Interviewer: The target is ribonuclease VapC from Hyphomicrobiales, the binder a nanobody, and residues are numbered sequentially along each chain. Which surface of the target does the binder cover?
Target sequence: MSELVVDASVATCWFVREAATEKANGLIAATANLVAPSLMLAELANTLWKKTRRGEIRADLAEAGLREIRRFVPLIVELPDLIPPALALAQELGHPVYDCVYLALARRRGAPFVTLDRVLTARLAGTRYASDTVLLDDWKGH
Starting nanobody: DVQLQASGGGSVQAGGSLRLSCVASQNLSSFIALGWYRQVPGSQRERVALIVFGNTEVAGSVEGRFTISRDNAKNSIYLQMNNLKPEDSAVYYCRARYYGGYWGQGTQVTVSS

The two are predicted to dock like this:
């Protein structure tokens, strides 16, 4: 059973219609199991709160999305053990630790990090980490 | 164990309509994704329609012709197929995702020109 790491930007697409919603739904339809660090829950909550303030989603639907996220992403990995490798990656790559938490998880699990983050993906191109991420737009499904 | 029973297939002339049904053995609210797929012999199954959370979508090849819906009271998922074409001929499968993915038995749709 294959695994994919996802972040809050991808997860938001399931609860708020975004340009990438159809591709994000493809991840749910696929057979792969979705994984995220516990950090993703906090980031998702913050994103949904901001969108509620802007009227992009009702507060009750934002709350429902947060209750349902663990059914979409059944494997949540605790953050403390990811921090040391994330810091090492951040120092090597010159990139913020928060994003490197996802990369550290992807490497630990042998699972690609599927993301909307073009800056991170471009940063990893040409490094030994290039295969550890894939843009959602480029993910082929299976 | 989740069981899915698909029905409603059959033969129809091009331009006609069919409605496929799929009855689940569990409450539909327990699934995170519900969908219809189709397969032509020698090919991979292709996704035709999907429901995730509150969003529905259909494949580009059937947009405007096919509609997916659900009836929670009957634990049923439907695929309304209008303006059918010979290239829509396939075995159609329903699928529900709840931890693992569950497939129904296929139902044959044959569209004659």
């Amino acid at each position: 059973m294959s695994e994919l790491v996802v972040d809050a930007s991808v997860a938001t697409c399931w609860f708020v219609r975004e340009a990438a919603t159809e591709k994000a739904n493809g991840l749910i339809a696929a057979t792969a199991n979705l994984v995220a660090p516990s950090l993703m829950l906090a980031e998702l909550a913050n994103t949904l709160w901001k969108k509620t303030r802007r009227g992009e989603i009702r507060a009750d639907l934002a709350e429902a999305g947060l209750r349902e996220i663990r059914r979409f992403v059944p494997l949540i990995v605790e953050l403390p053990d990811l921090i040391p490798p994330a810091l090492a990656l951040a120092q090597e790559l010159g990139h913020p630790v928060y994003d490197c938490v996802y990369l550290a998880l992807a490497r630990r699990r042998g699972a690609p990090f599927v993301t909307l983050d073009r800056v991170l993906t471009a940063r990893l191109a040409g490094t030994r980490y290039a295969s550890d991420t894939v843009l959602l737009d480029d993910w082929k499904g299976h | 164990d989740v069981q899915l029973q698909a029905s409603g297939g059959g033969s129809v002339q091009a331009g006609g309509s069919l409605r496929l049904s799929c009855v689940a053995s569990q409450n539909l609210s327990s699934f995170i994704a519900l969908g219809w797929y189709r397969q032509v012999p020698g090919s991979q199954r292709e996704r035709v329609a999907l429901i995730v959370f509150g969003n529905t979508e259909v494949a580009g090849s059937v947009e405007g012709r096919f509609t997916i819906s659900r009836d929670n009271a009957k634990n049923s998922i439907y695929l309304q197929m209008n303006n059918l074409k010979p290239e829509d001929s396939a075995v159609y499968y329903c699928r529900a995702r709840y931890y693992g993915g569950y497939w129904g038995q296929g139902t044959q749709v044959t569209v004659s020109s």

Designer: It covers a mostly helical patch with a greasy core: F15, I28, A29, L61, A64 and F72 of the target. Polar and charged residues are mixed in, namely E22, N25, R17 and R71. All three CDR loops of the nanobody reach this patch. The structures and the binding outcomes are both computed, not measured, and either could be wrong.

Interviewer: The first round makes two replacements, S29N in CDR1 and G101V in CDR3. Do they favour or disfavour binding?

Designer: They favour it, by prediction, and the pair becomes the parent. At position 29 the binder's backbone hydrogen-bonds to target R71 both before and after. At 101, glycine has no steady contact, while valine just reaches target T31. Perhaps valine's extra greasy surface helps a little, but the contacts hardly explain the gain, and the two replacements can't be separated here.

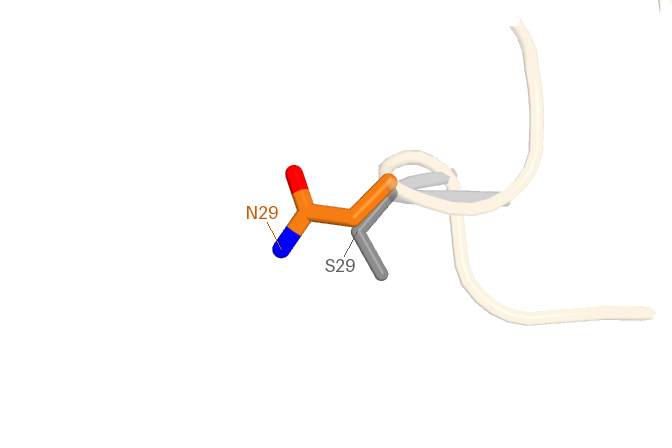
Close-up of S29N, with the old side chain in gray and the new one in orange; target residues are drawn in blue in these views, but none is close enough to appear here. Here and below, any dashes link polar atoms that lie close in one sampled model; the description keeps to bonds found in a majority of the models.

Interviewer: Next is G54I in CDR2. Does the binder attach to the target better than before?

Designer: Yes, it is predicted to attach better, and I54 joins the parent. Glycine has no side chain, and G54 makes no steady contact. Isoleucine lies against target L61. The likely reason is that two greasy side chains now shield each other from water.

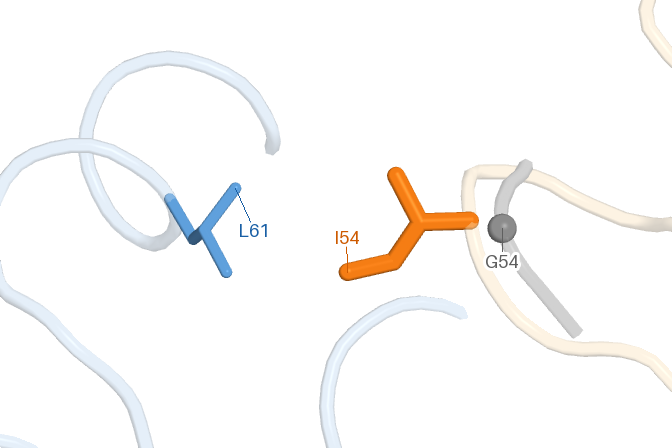
Close-up of G54I beside target residue L61.

Interviewer: One residue back, does F53W make the binder stick better?

Designer: No, predicted binding stays roughly where it was, so the parent keeps F53. Phenylalanine already sits against F15, A64 and G65 of the target. Tryptophan holds those contacts and adds L61 and F72. My inference is that phenylalanine already fills this greasy spot well enough for a larger ring to bring little more.

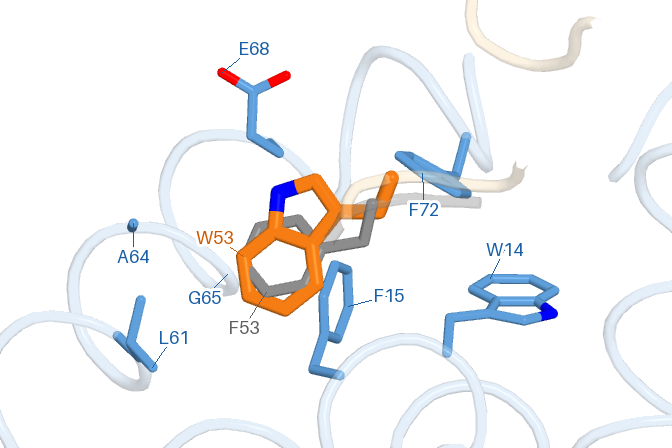
Close-up of F53W among target residues W14, F15, L61, A64, G65, E68 and F72.

Interviewer: If we make E57Q, also in CDR2, do we lose affinity?

Designer: No, we gain it, and the predicted gain is large. Q57 enters the parent. The binder's E57 sits close to the target's E22, two negative charges side by side, though it also hydrogen-bonds to N25. Glutamine keeps the N25 bond and the contact with E22, and its side chain now hydrogen-bonds to E22's backbone. Relief from the charge repulsion probably matters most.

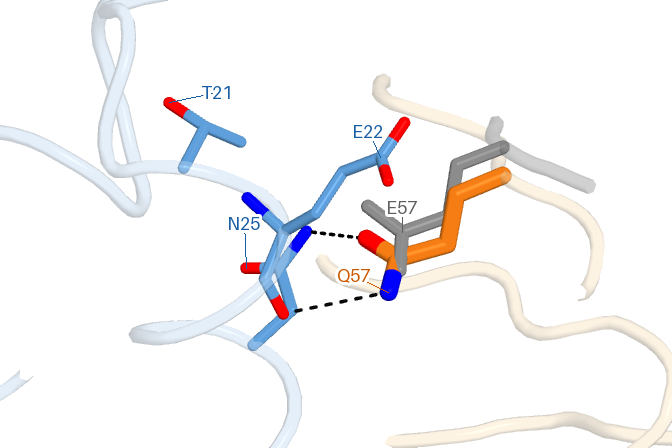
Close-up of E57Q near target residues T21, E22 and N25.

Interviewer: This round has four replacements: A33L in CDR1, T56S in CDR2, and R97K and Y98D in CDR3. What happens to binding?

Designer: It improves, according to the prediction, and all four are carried forward. L33 settles against I28 and A29 of the target, where alanine only grazed I28. S56 keeps the backbone hydrogen bond to R17. The side chain at 97 goes from bonding the backbones of I28, A30 and A32 to bonding I28's alone, and D98 only grazes R71, where tyrosine lay firmly against it.

Contacts shift elsewhere too. N55 now rests on R17 and R95 on A29, while L50 loosens from N25 and A29, and V52 from I28. Leucine's larger greasy surface may offset the losses, but nothing here isolates it from the other three.

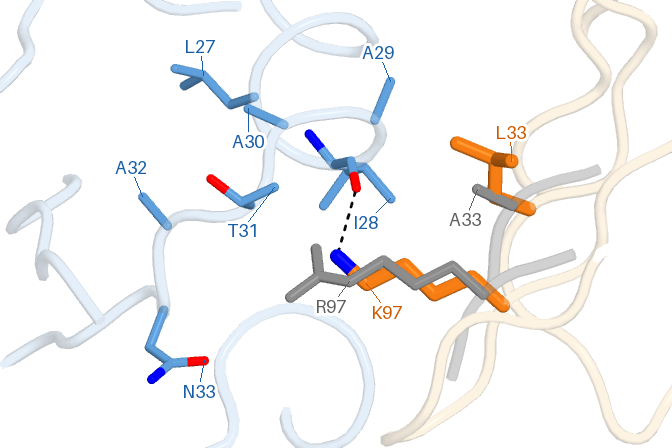
Close-up of R97K and A33L near target residues L27, I28, A29, A30, T31, A32 and N33.

Interviewer: Back to position 29. Does N29Q favour or disfavour binding?

Designer: Neither; the predicted binding is about the same, and N29 stays in the parent. Both side chains just brush target R71. Asparagine and glutamine are both polar and uncharged and differ only slightly in length, which probably explains why so little changes.

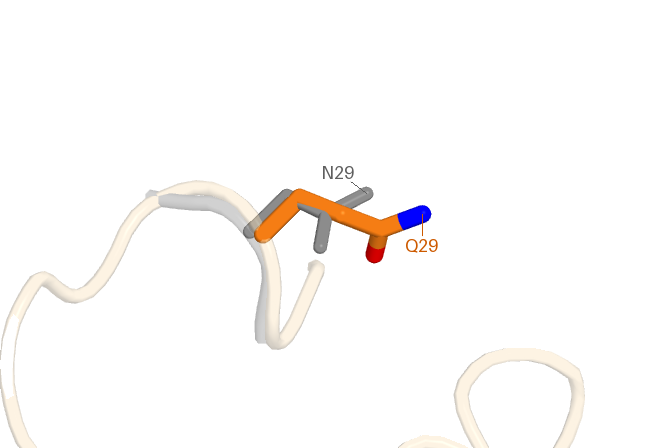
Close-up of N29Q, with no target residue close enough to be drawn.

Interviewer: And S30F, next door in CDR1: does the binder attach better afterwards?

Designer: No, about as before in the prediction, so the parent keeps S30. Residue 30 hydrogen-bonds to target R71 through its backbone, and that bond is there with either residue. Since the side chain isn't what makes it, a bulky ring can probably replace serine at little cost.

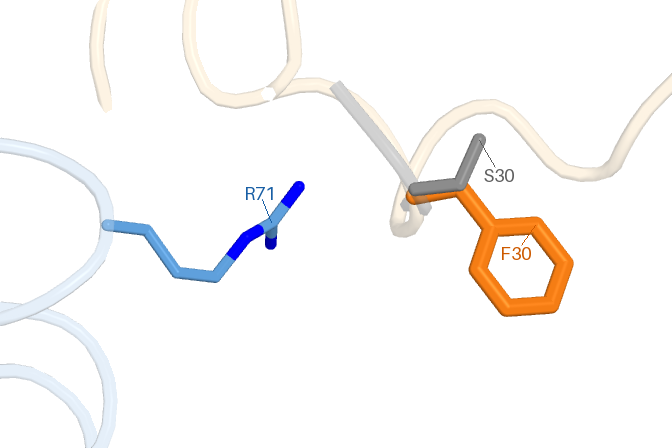
Close-up of S30F near target residue R71.

Interviewer: Four at once again: S30A in CDR1, with F53M, S56D and Q57L in CDR2. Do they make the binder stick better?

Designer: No, they make predicted binding far worse, and the parent is unchanged. The whole binder shifts in the model. A30 keeps its backbone bond to R71, but M53 loses its steady contacts and D56 loses the backbone bond to R17. L57 gives up N25 and E22 and lies against F15, V16 and R17 instead.

L50 and I54 pick up contacts, while N55 leaves R17 and K97 loses its bond to I28. One plausible factor is that leucine's side chain can't hydrogen-bond as glutamine's does. The blame can't be divided among the four, though.

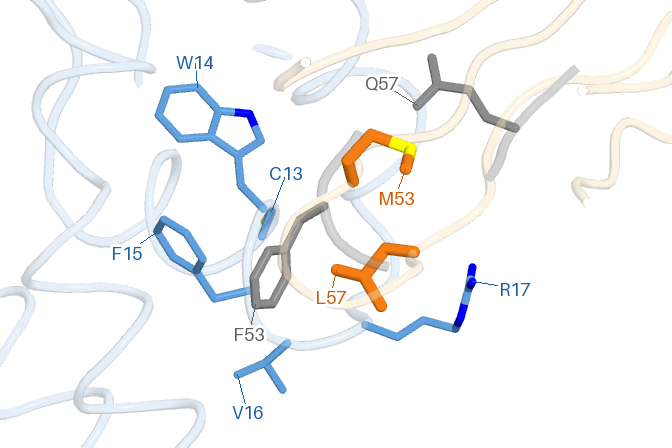
Close-up of Q57L and F53M, the old binder laid onto the new pose, with target residues C13, W14, F15, V16 and R17.

Interviewer: If we make L50T in CDR2, do we lose affinity?

Designer: Yes, predicted affinity falls a long way, and L50 stays. In the parent, L50 only lightly touches N25 and A29 of the target; threonine has no steady contact at all. R47 gains a salt bridge with E22, but K97 loses its bond to I28's backbone. Threonine is smaller and more polar, so it probably covers this spot less well. Even so, the drop is larger than such light contacts would suggest.

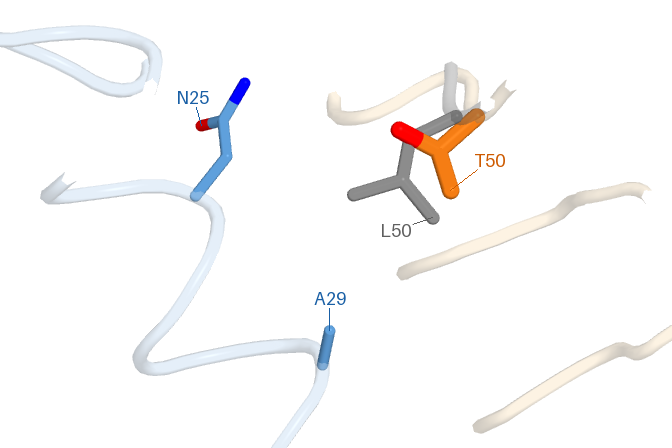
Close-up of L50T near target residues N25 and A29.

Interviewer: Then what happens with a bigger residue there, L50F, made together with F31M in CDR1?

Designer: Predicted binding gets much weaker, and neither is kept. F50 sits more firmly against target N25 but no longer touches A29. M31 loses the light touch F31 had on R71. Phenylalanine may be too bulky for position 50, but the contacts don't settle it, and F31M could share the blame.

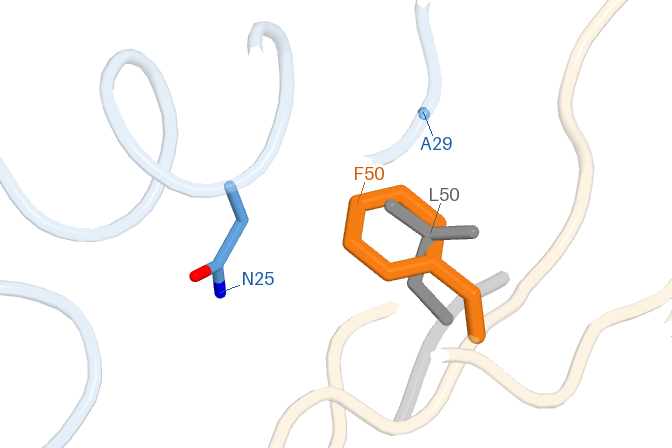
Close-up of L50F near target residues N25 and A29.

Interviewer: The next round combines S30W and F31E in CDR1 with V52L and N55D in CDR2. Do they favour binding?

Designer: They disfavour it strongly, by prediction, and the parent stands. In the parent, S30 bonds to R71 through its backbone, F31 brushes R71, V52 lies against N25 and F72, and N55 rests on R17. With the four replacements, the model no longer places the binder reliably, so the new contacts can't be read. No cause can be given, for the set or for any one member.

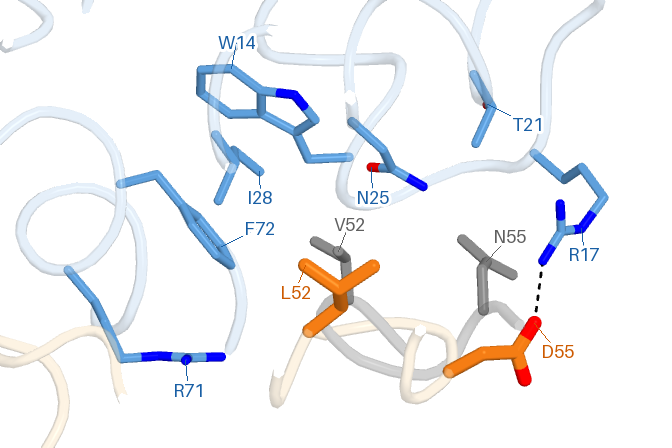
Close-up of V52L and N55D near target residues W14, R17, T21, N25, I28, R71 and F72.

Interviewer: Now F31Y alone. Does the binder attach better than before?

Designer: No, about as before in the prediction, and F31 remains. Either ring only skims target R71. Tyrosine is phenylalanine plus a hydroxyl group, so the aromatic character is preserved, which probably accounts for the similar result.

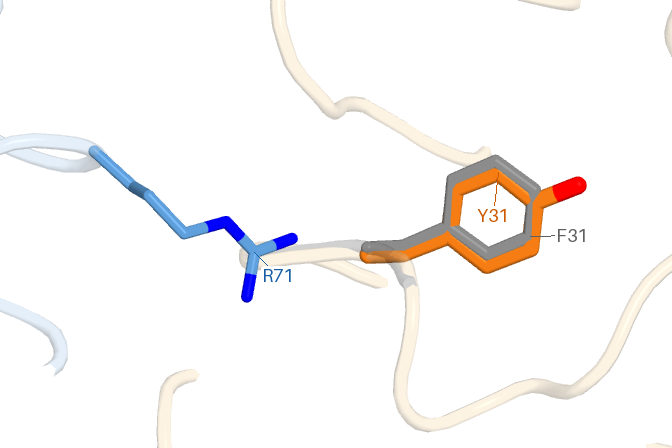
Close-up of F31Y near target residue R71.

Interviewer: Another four: N55T and Q57E in CDR2, R95K and K97L in CDR3. Do they improve binding?

Designer: No, predicted binding becomes far worse, and none is adopted. E57 keeps its bond to N25 but again sets a negative charge beside the target's E22. T55 only skims W14, R17 and T21, where N55 rested on R17. K95 still bonds to A29's backbone but no longer lies against that residue, and L97 swaps its bond to I28's backbone for contact with T31. The returning charge clash is a likely contributor, given the earlier E57Q result, but its share is unknown.

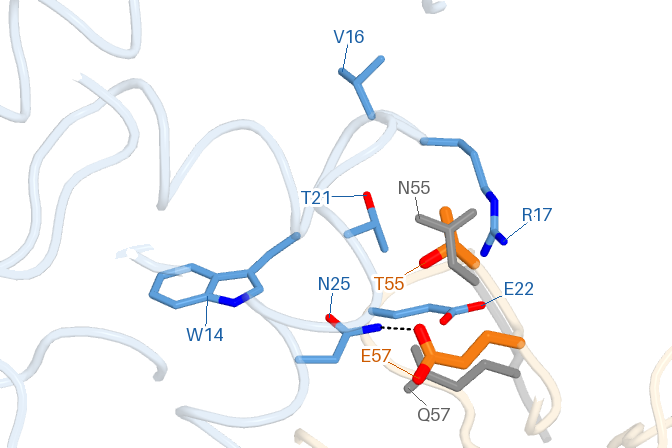
Close-up of Q57E and N55T near target residues W14, V16, R17, T21, E22 and N25.

Interviewer: If we make I54V in CDR2 and Y99F in CDR3, do we lose affinity?

Designer: No, predicted affinity is kept, though without a gain, so the parent stays. V54 touches L61 more lightly than isoleucine did. F99 leaves P74 and only brushes R71. Both newcomers remain greasy or aromatic, which may be why the pair is tolerated.

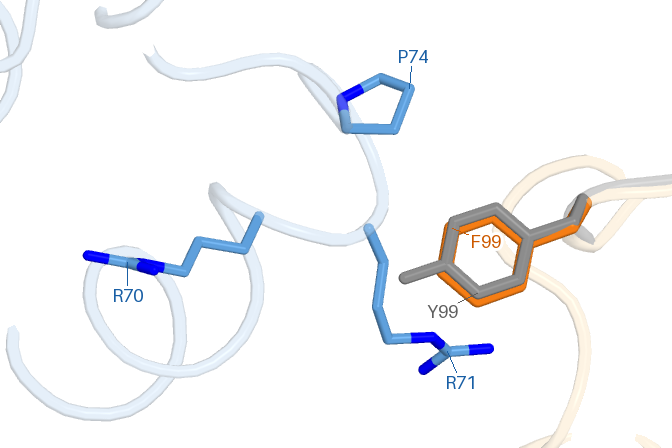
Close-up of Y99F near target residues R70, R71 and P74.

Interviewer: And what happens to binding with L50A and N55F, both in CDR2?

Designer: It gets much weaker in the prediction, and the parent keeps L50 and N55. A50 has no steady contact with the target. F55 lies against F15 and V16 as well as R17, yet those extra contacts don't rescue the design. Alanine is probably too small to cover what leucine covers, though N55F may also do harm.

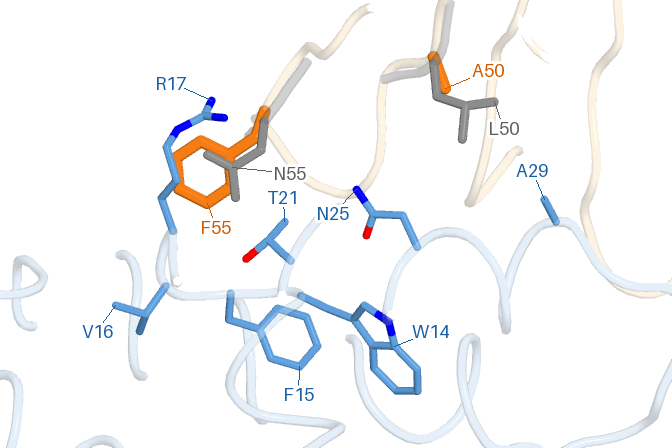
Close-up of N55F and L50A near target residues W14, F15, V16, R17, T21, N25 and A29.

Interviewer: Which design ends up best overall?

Designer: The parent formed when A33L, T56S, R97K and Y98D came in. It also carries S29N, G54I, E57Q and G101V, and it is predicted to bind far better than the start.
Best design: DVQLQASGGGSVQAGGSLRLSCVASQNLNSFILLGWYRQVPGSQRERVALIVFINSQVAGSVEGRFTISRDNAKNSIYLQMNNLKPEDSAVYYCRAKDYGVYWGQGTQVTVSS

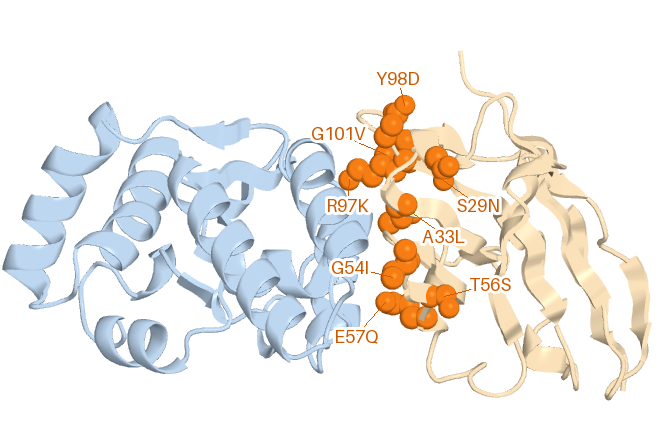
The whole final complex, with the target in pale blue, the binder in pale orange and the side chains that differ from the start as orange spheres.

Interviewer: So what does this target want from a binder?

Designer: The predictions favour a greasy CDR2 with one well-placed polar residue. Position 57 needs an uncharged side chain that can hydrogen-bond near N25 and E22; glutamate there is best avoided. Position 54 wants a greasy residue against L61, and 53 a broad aromatic one, phenylalanine or tryptophan. Leucine looks best at 50: threonine alone is costly, and alanine and phenylalanine both appear in sets that fail.

In CDR1, position 31 accepts either phenylalanine or tyrosine. Position 30 works through its backbone, so serine and phenylalanine serve equally. Leucine at 33 looks promising against I28 and A29, but it is only seen in company.

In CDR3, R95 and K97 reach the backbones of A29 and I28, so side chains that can hydrogen-bond seem sensible there. Changes at 52 and 55 appear only in weakened sets, so keeping V52 and N55 is the cautious choice, not a proven rule.